# Tuning a minibinder against a polyketide cyclase family protein

The target, a Chitinophagaceae protein of the polyketide cyclase / dehydrase and lipid transport family: MAKAYAFITRWQVRAPLPEVWDLIYDSVQWPQWWKGVLAVSVIKAGDETGVGGVRKYTWKSVLPYRLEFDMELVVIDRYRYMKGVAAGELDGIGEWYFEEKDGITYVQYNWNVFTRKVWMNACHFMLKPVFEFNHHQVMAWGAKGLARKLNAELLSCRSNAY

The starting binder, 76 residues long: GKKKSKGEAEAEHRADIEEDVRNLKALFDRLKRLFRDKMDAVFGAGTPIALFLQRIFNAPMDILFEIIKNDYIRNN

The two are predicted to dock like this:
Amino acid sequence: MAKAYAFITRWQVRAPLPEVWDLIYDSVQWPQWWKGVLAVSVIKAGDETGVGGVRKYTWKSVLPYRLEFDMELVVIDRYRYMKGVAAGELDGIGEWYFEEKDGITYVQYNWNVFTRKVWMNACHFMLKPVFEFNHHQVMAWGAKGLARKLNAELLSCRSNAY
Amino acid sequence: GKKKSKGEAEAEHRADIEEDVRNLKALFDRLKRLFRDKMDAVFGAGTPIALFLQRIFNAPMDILFEIIKNDYIRNN
Repeated sequence: MAKAYAFITRWQVRAPLPEVWDLIYDSVQWPQWWKGVLAVSVIKAGDETGVGGVRKYTWKSVLPYRLEFDMELVVIDRYRYMKGVAAGELDGIGEWYFEEKDGITYVQYNWNVFTRKVWMNACHFMLKPVFEFNHHQVMAWGAKGLARKLNAELLSCRSNAY
Repeated sequence: GKKKSKGEAEAEHRADIEEDVRNLKALFDRLKRLFRDKMDAVFGAGTPIALFLQRIFNAPMDILFEIIKNDYIRNN
């Protein structure tokens, strides 16, 4: 029971990679442009690059509940990759990948949720679509918000669950 | 790109809300289908017990959808 849910989201945005990176990296500002991010606060400062820093995220979708967790930034490869480890109401690993080609920034976000609780057999088939809905909605809001903040064209936003 | 007019920004916002509501509806429809498929598998499609359980499930789901939808529209 090492992994409960895995999501991969891909965004394509006609914008310079450094601008896309800066918006995603500066997560304290996410509530200003990412619908569904209610708050981001710094719990612990990281080193000069941000590694070891911990931020608390409060999220909601259209559904009437809040999700709160801490995310520690454990790897940064500027303009290419970021990895965070989440704990709290969810345990998980989030990974951002960045690439630019021909004026288009390709962003991939992998979100792997781990649960210590065994889901009820009868409830699991109903809970999975709800978790998928929430994740896909929040990531779609993120893609739209980022593109609008940069005054850029959002070419695609695709999400898959595994 | 060009700065949007007030009218264009308002239309974009309403279109965003409409899309979110459509996606919420699709979720609730999917949940009702999953429940129907489960009851049909357990009790047999078309049986009185399967149909009864589907009605008992669907009505509260429809009400819950309307409540969540209206709250979302009100706050956005």

The target's site has a greasy patch formed by helical Met126, Pro129, Val130 and Phe133, along with loop residues Val62, Leu63 and Pro64. Nearby lie Trp141 and the positively charged Lys35, Lys144 and Arg148. The binder meets this surface mainly with two helices.

Every structure here is computed, and every outcome is inferred from those models, with nothing measured. Each step swaps binder residues in the reference, the best design up to that point.

## 1. What happens with Ile17 to Asp and Leu27 to Gln?

With both swaps, the design scores far below the reference, and the model cannot place it reliably. Leu27 sat against the target's Leu63, Pro129 and Phe133, while Ile17 only grazed its Lys35. A polar amide on that greasy patch is a plausible cause, though the pair cannot be separated.

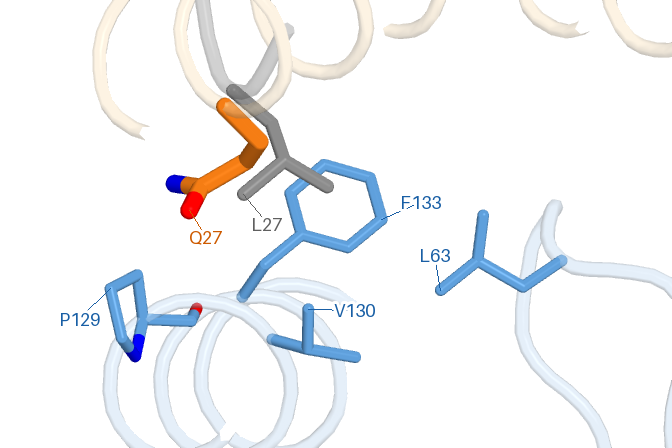
Leu27 to Gln, overlaid on the earlier pose near Leu63, Pro129, Val130 and Phe133, with the old side chain gray, the new one orange and target residues blue. Only one of the repeated predictions is pictured each time, with dashes for its possible hydrogen bonds; some don't hold up in repeat predictions, and the text doesn't count them.

## 2. How do Glu12 to Phe and Asn76 to Tyr fare?

Predicted affinity decreases with this pair. Glu12 formed a salt bridge with the target's Arg148, which Phe hardly reaches. Tyr76 rests against the target's Lys35, where Asn made a hydrogen bond. Either lost polar contact could be responsible.

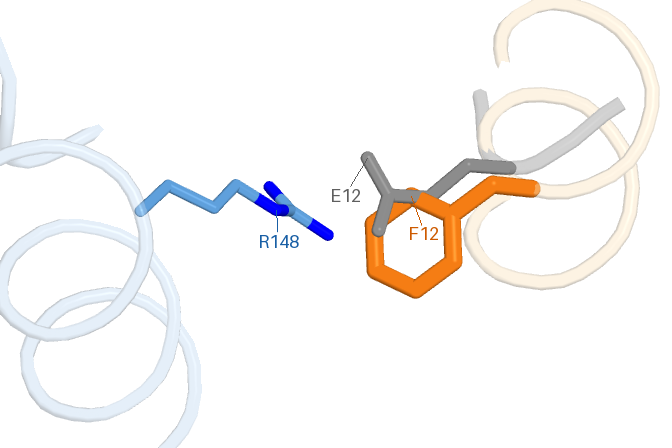
Glu12 to Phe, with the target's Arg148.

## 3. What does Leu31 to Tyr do?

The Tyr31 design comes out behind in the prediction. Leu lay on the target's Met126, Pro129 and Val130. Tyr instead meets Phe125, Lys128 and Pro129 and hydrogen-bonds to Glu132. The binder shifts, and its Glu12 loses the bridge to Arg148, which may outweigh the new contacts.

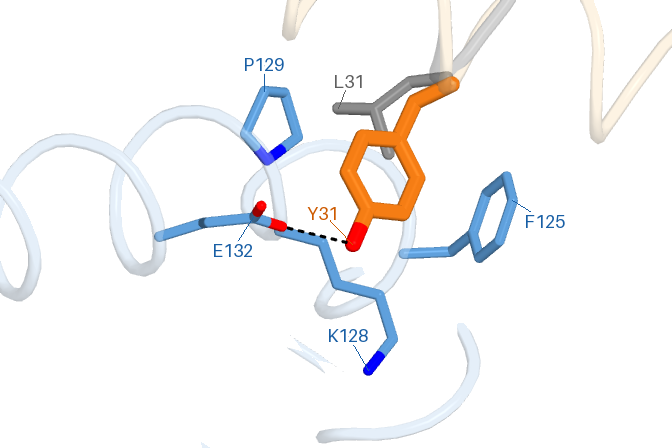
Leu31 to Tyr, with the old binder overlaid on the new pose, beside the target's Phe125, Lys128, Pro129 and Glu132.

## 4. What about Asp71 to Phe?

Phe71 raises predicted affinity, and this design becomes the reference. Neither side chain keeps a steady hold on the target in this comparison, and the binder's nearby Ile68 and Tyr72 each give up some packing. The contacts leave the gain unexplained.

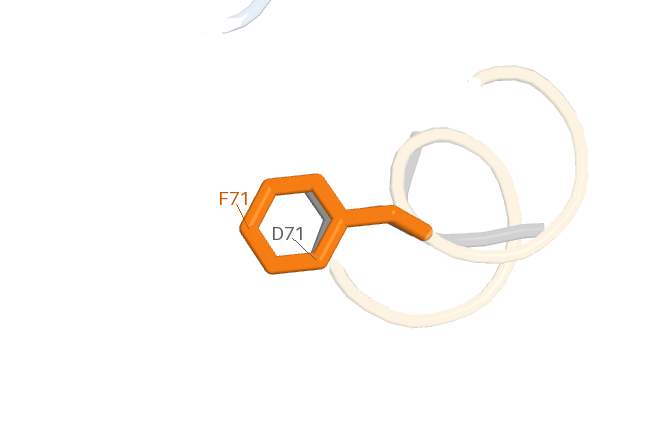
Asp71 to Phe, with no target residue near enough to draw.

## 5. How does the binder take Asp20 to Met and Leu27 to Tyr?

Together they score far below the reference, with no dependable pose. Asp20 bridged to the target's Lys35 and hydrogen-bonded to Gln137 and Trp141, a role Met cannot fill. Tyr may also be too bulky for Leu27's seat on the target's Pro129, Val130 and Phe133. Either or both could be at fault.

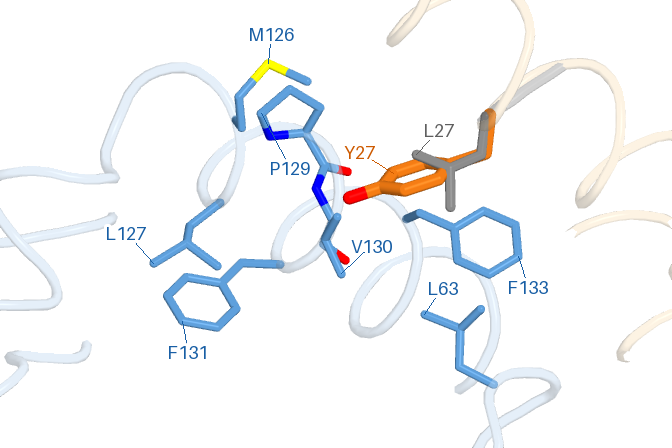
Leu27 to Tyr, overlaid on the earlier pose, among target residues including Leu63, Pro129, Val130 and Phe133.

## 6. What follows from Glu19 to Lys and Tyr72 to Lys?

The double-lysine design is predicted to bind far more weakly, and its placement is uncertain. Glu19 paired with the target's Lys144, while Tyr72 hydrogen-bonded to its Lys35 and leaned on Val62. Both swaps put positive charge where a target lysine could repel it.

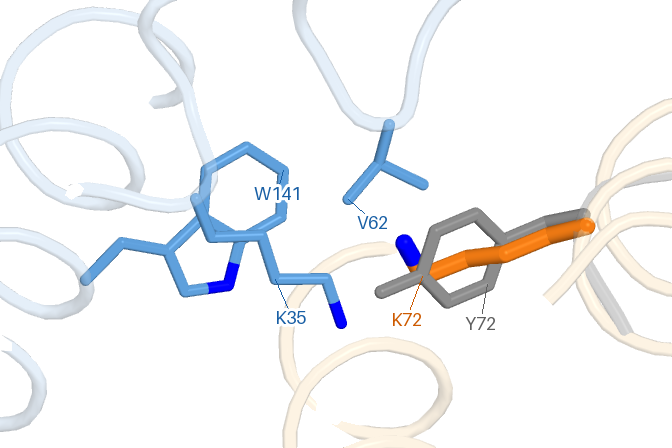
Tyr72 to Lys, overlaid on the earlier pose, with the target's Lys35, Val62 and Trp141.

## 7. How does Leu31 to Tyr behave alongside Phe71?

Tyr31 again scores below the reference. As in step 3, it leaves the target's Met126 and Val130 for Phe125, Lys128 and Glu132, keeping Pro129. The pose moves and the binder's Glu12 parts from Arg148, so Phe71 does not prevent the rearrangement.

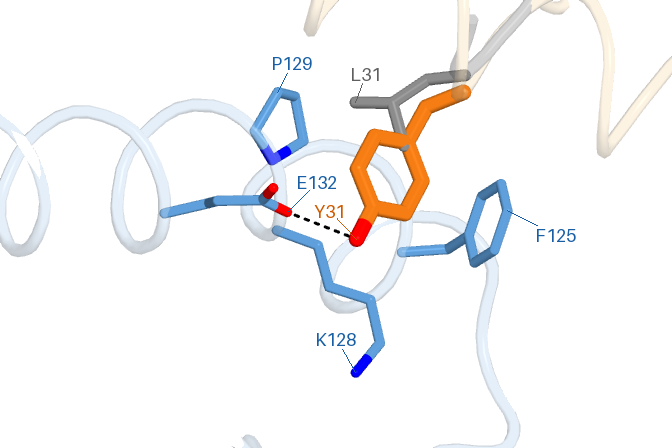
Leu31 to Tyr, with the old binder overlaid on the new pose, near the target's Phe125, Lys128, Pro129 and Glu132.

## 8. What does Tyr72 to Lys do alone?

Predicted affinity decreases sharply with Lys72, and no trustworthy pose emerges. This swap alone can thus reproduce the result of step 6, leaving the effect of Lys19 unknown. Tyrosine probably suits the spot because its ring covers the target's Val62 while its hydroxyl can accept a hydrogen bond from Lys35.

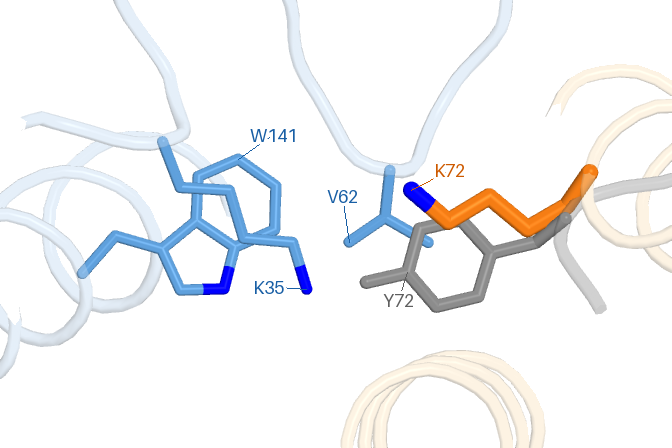
Tyr72 to Lys, with the target's Lys35, Val62 and Trp141.

## 9. What comes of Asp16 to Asn?

The Asn16 design is predicted to bind more weakly. Asp formed salt bridges with both Lys144 and Arg148 on the target. Asn, similar in shape but neutral, keeps only a hydrogen bond to Lys144, and the binder's Glu12 also lets go of Arg148. The charge itself seems to matter.

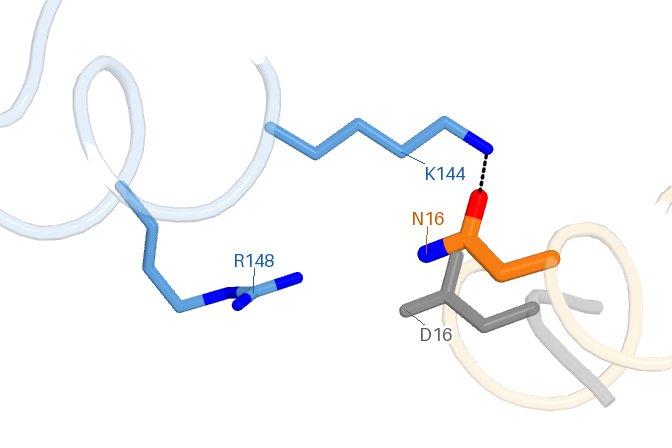
Asp16 to Asn, with the target's Lys144 and Arg148.

## 10. And Ser5 to Thr?

Thr5 scores about level with the reference, which stays as it is. Neither residue at this loop position holds on to the target, so the extra methyl group has little to act on.

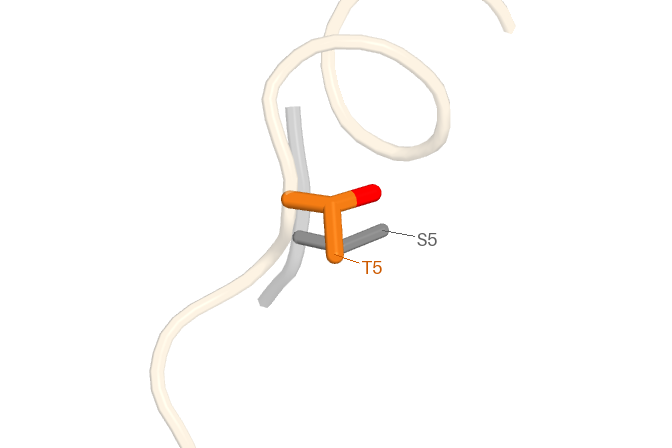
Ser5 to Thr, with no target residue within drawing range.

## 11. Where does Lys38 to Phe lead?

The Phe38 design comes out ahead in the prediction and takes over as the reference. Lys38 touched the target's Phe125 in the starting model, but here neither Lys nor Phe makes a lasting contact. The interface offers no clear reason for the improvement.

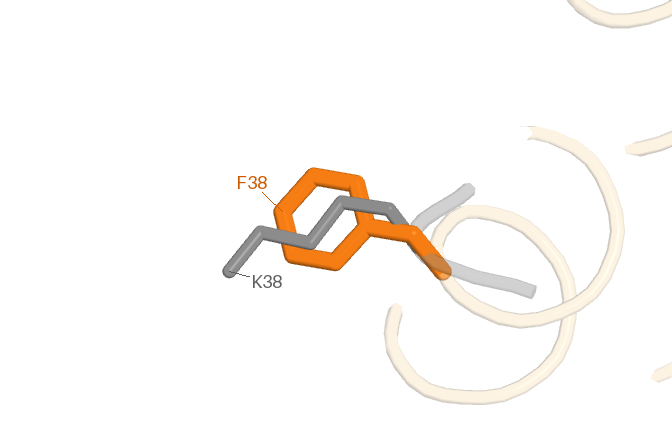
Lys38 to Phe, with no target residue close enough to show.

## 12. What is the effect of Lys2 to Arg?

Predicted affinity barely moves with Arg2, and the swap is not kept. Both side chains are positive, and both only brush the target's Asn151 from the binder's opening loop.

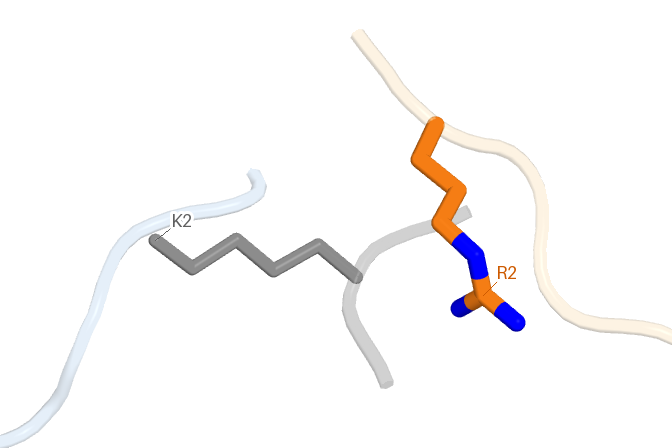
Lys2 to Arg, with the old binder overlaid on the new pose and no target residue near enough to draw.

## 13. How does Leu31 to Phe compare?

Phe31 roughly ties with the reference, so Leu stays. The ring covers the same target residues, Met126, Pro129 and Val130, though the binder's Leu27 loses touch with Val130 and its Phe57 with Met126. There appears to be room for an aromatic ring here.

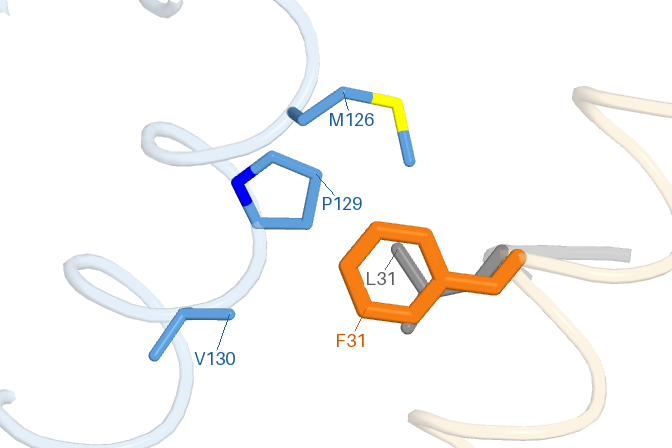
Leu31 to Phe, with the target's Met126, Pro129 and Val130.

## 14. What happens with Ala26 to Gln?

Gln26 leaves the prediction essentially unchanged and is set aside. Although it sits on the first helix next to Leu27, neither Ala nor the longer Gln engages the target consistently.

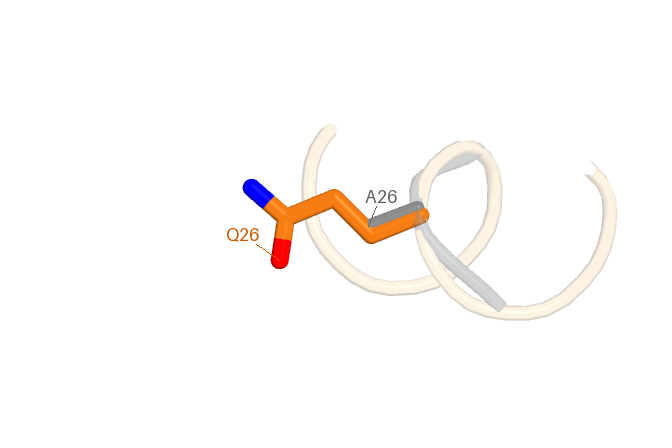
Ala26 to Gln, with no target residue nearby to show.

## 15. What does Glu12 to Asp do?

Asp12 scores below the reference. Glu lay along the target's Arg148 and formed a salt bridge with it, whereas Asp, one carbon shorter, scarcely makes contact. With Phe12 in step 2 also missing that bridge, the position seems to need both charge and reach.

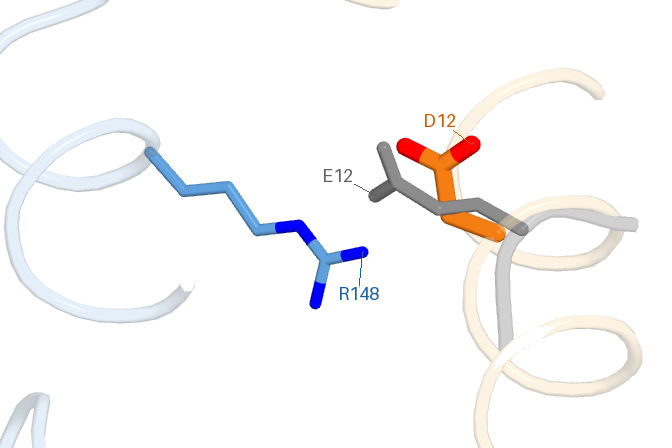
Glu12 to Asp, with the target's Arg148.

## 16. How does Leu27 to Ala fare?

Predicted affinity decreases with Ala27. Leu spanned the target's Pro129, Val130 and Phe133, but Ala reaches only Phe133. The binder's Arg30 and Leu31 lose some packing too. Read with the paired Gln and Tyr swaps, this suggests a preference for a medium-sized hydrophobic side chain.

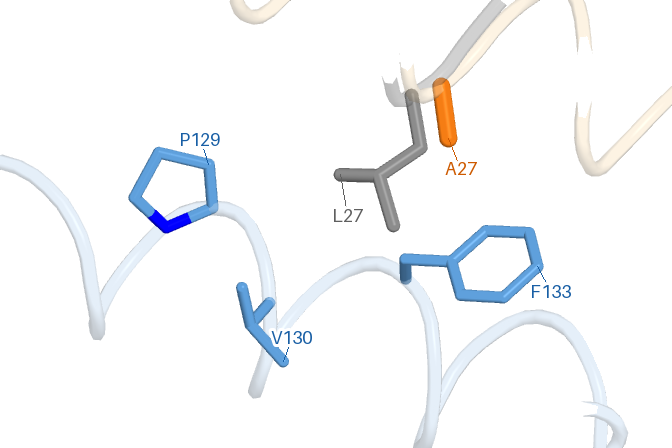
Leu27 to Ala, with the target's Pro129, Val130 and Phe133.

## 17. What about Arg30 to Tyr?

The Tyr30 design comes out about even in the prediction, and Arg is retained. Tyr still rests on the target's Pro129 but gives up the salt bridge to Glu132. That bridge may be worth little, or the ring may compensate.

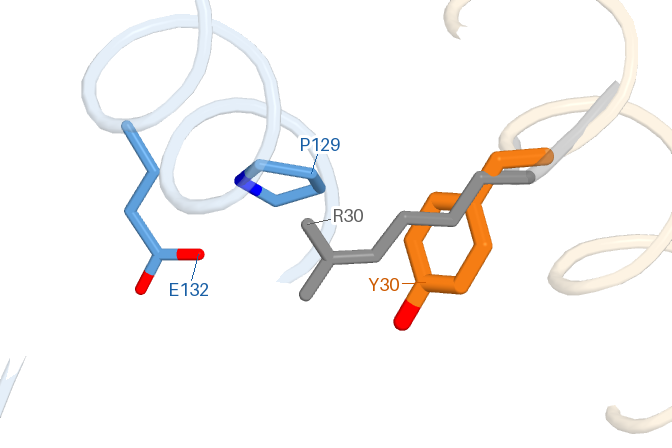
Arg30 to Tyr, with the target's Pro129 and Glu132.

## 18. What comes of Leu31 to Tyr with Asn76 to Gln?

This pair is predicted to bind more tightly and becomes the reference. Tyr31 now keeps Leu's contacts with the target's Met126, Pro129 and Val130, adding a hydrogen bond to the Met126 backbone. Gln76 hydrogen-bonds to the target's Lys35, which Asn was only grazing. Neither swap can take sole credit, and the binder has also gained Phe38 since step 7, so why Tyr31 sits differently remains open.

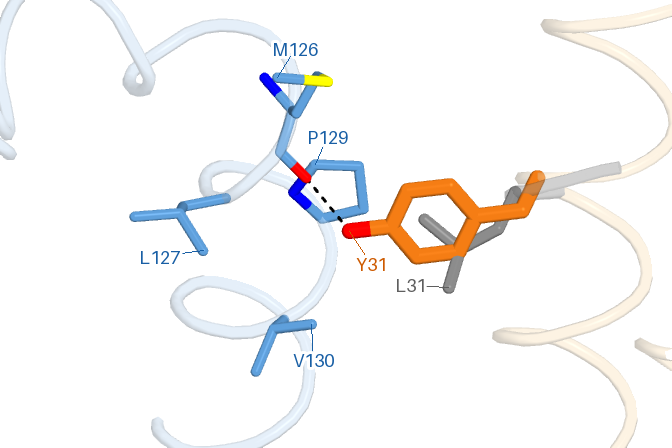
Leu31 to Tyr, with the target's Met126, Leu127, Pro129 and Val130.

## What this target wants

The best design carries Leu31 to Tyr, Lys38 to Phe, Asp71 to Phe and Asn76 to Gln. It scores far above the start, with a confidently modelled interface.

Its sequence: GKKKSKGEAEAEHRADIEEDVRNLKALFDRYKRLFRDFMDAVFGAGTPIALFLQRIFNAPMDILFEIIKNFYIRNQ

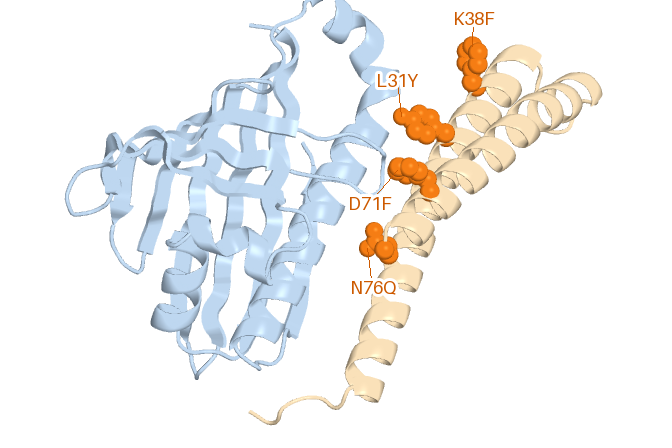
The final complex, with the target pale blue, the binder pale orange and the side chains changed from the start as orange spheres.

The predictions favor a row of acids on the binder's first helix. Glu12 needs its length to reach the target's Arg148, and Asp16 its charge for Lys144 and Arg148. Glu19 and Asp20 bridge to the target's Lys144 and Lys35, though neither was changed alone.

Against the greasy patch, the models favor the binder's Leu27, flanked by Leu24 and by Leu or Phe at position 31. Tyr also works there in the final context, but twice shifted the pose at a cost.

Toward the binder's other end, Tyr72 links the target's Val62 and Lys35, and Gln76 also bonds to Lys35. Phe is favored at binder positions 38 and 71 for unclear reasons, although Phe71 does rest on the target's Pro64 in the final model. The swaps tried at binder positions 2, 5, 26 and 30 matter little.

The predictions argue against shortening Glu12, neutralizing Asp16, shrinking Leu27 and, most strongly, putting lysine at position 72.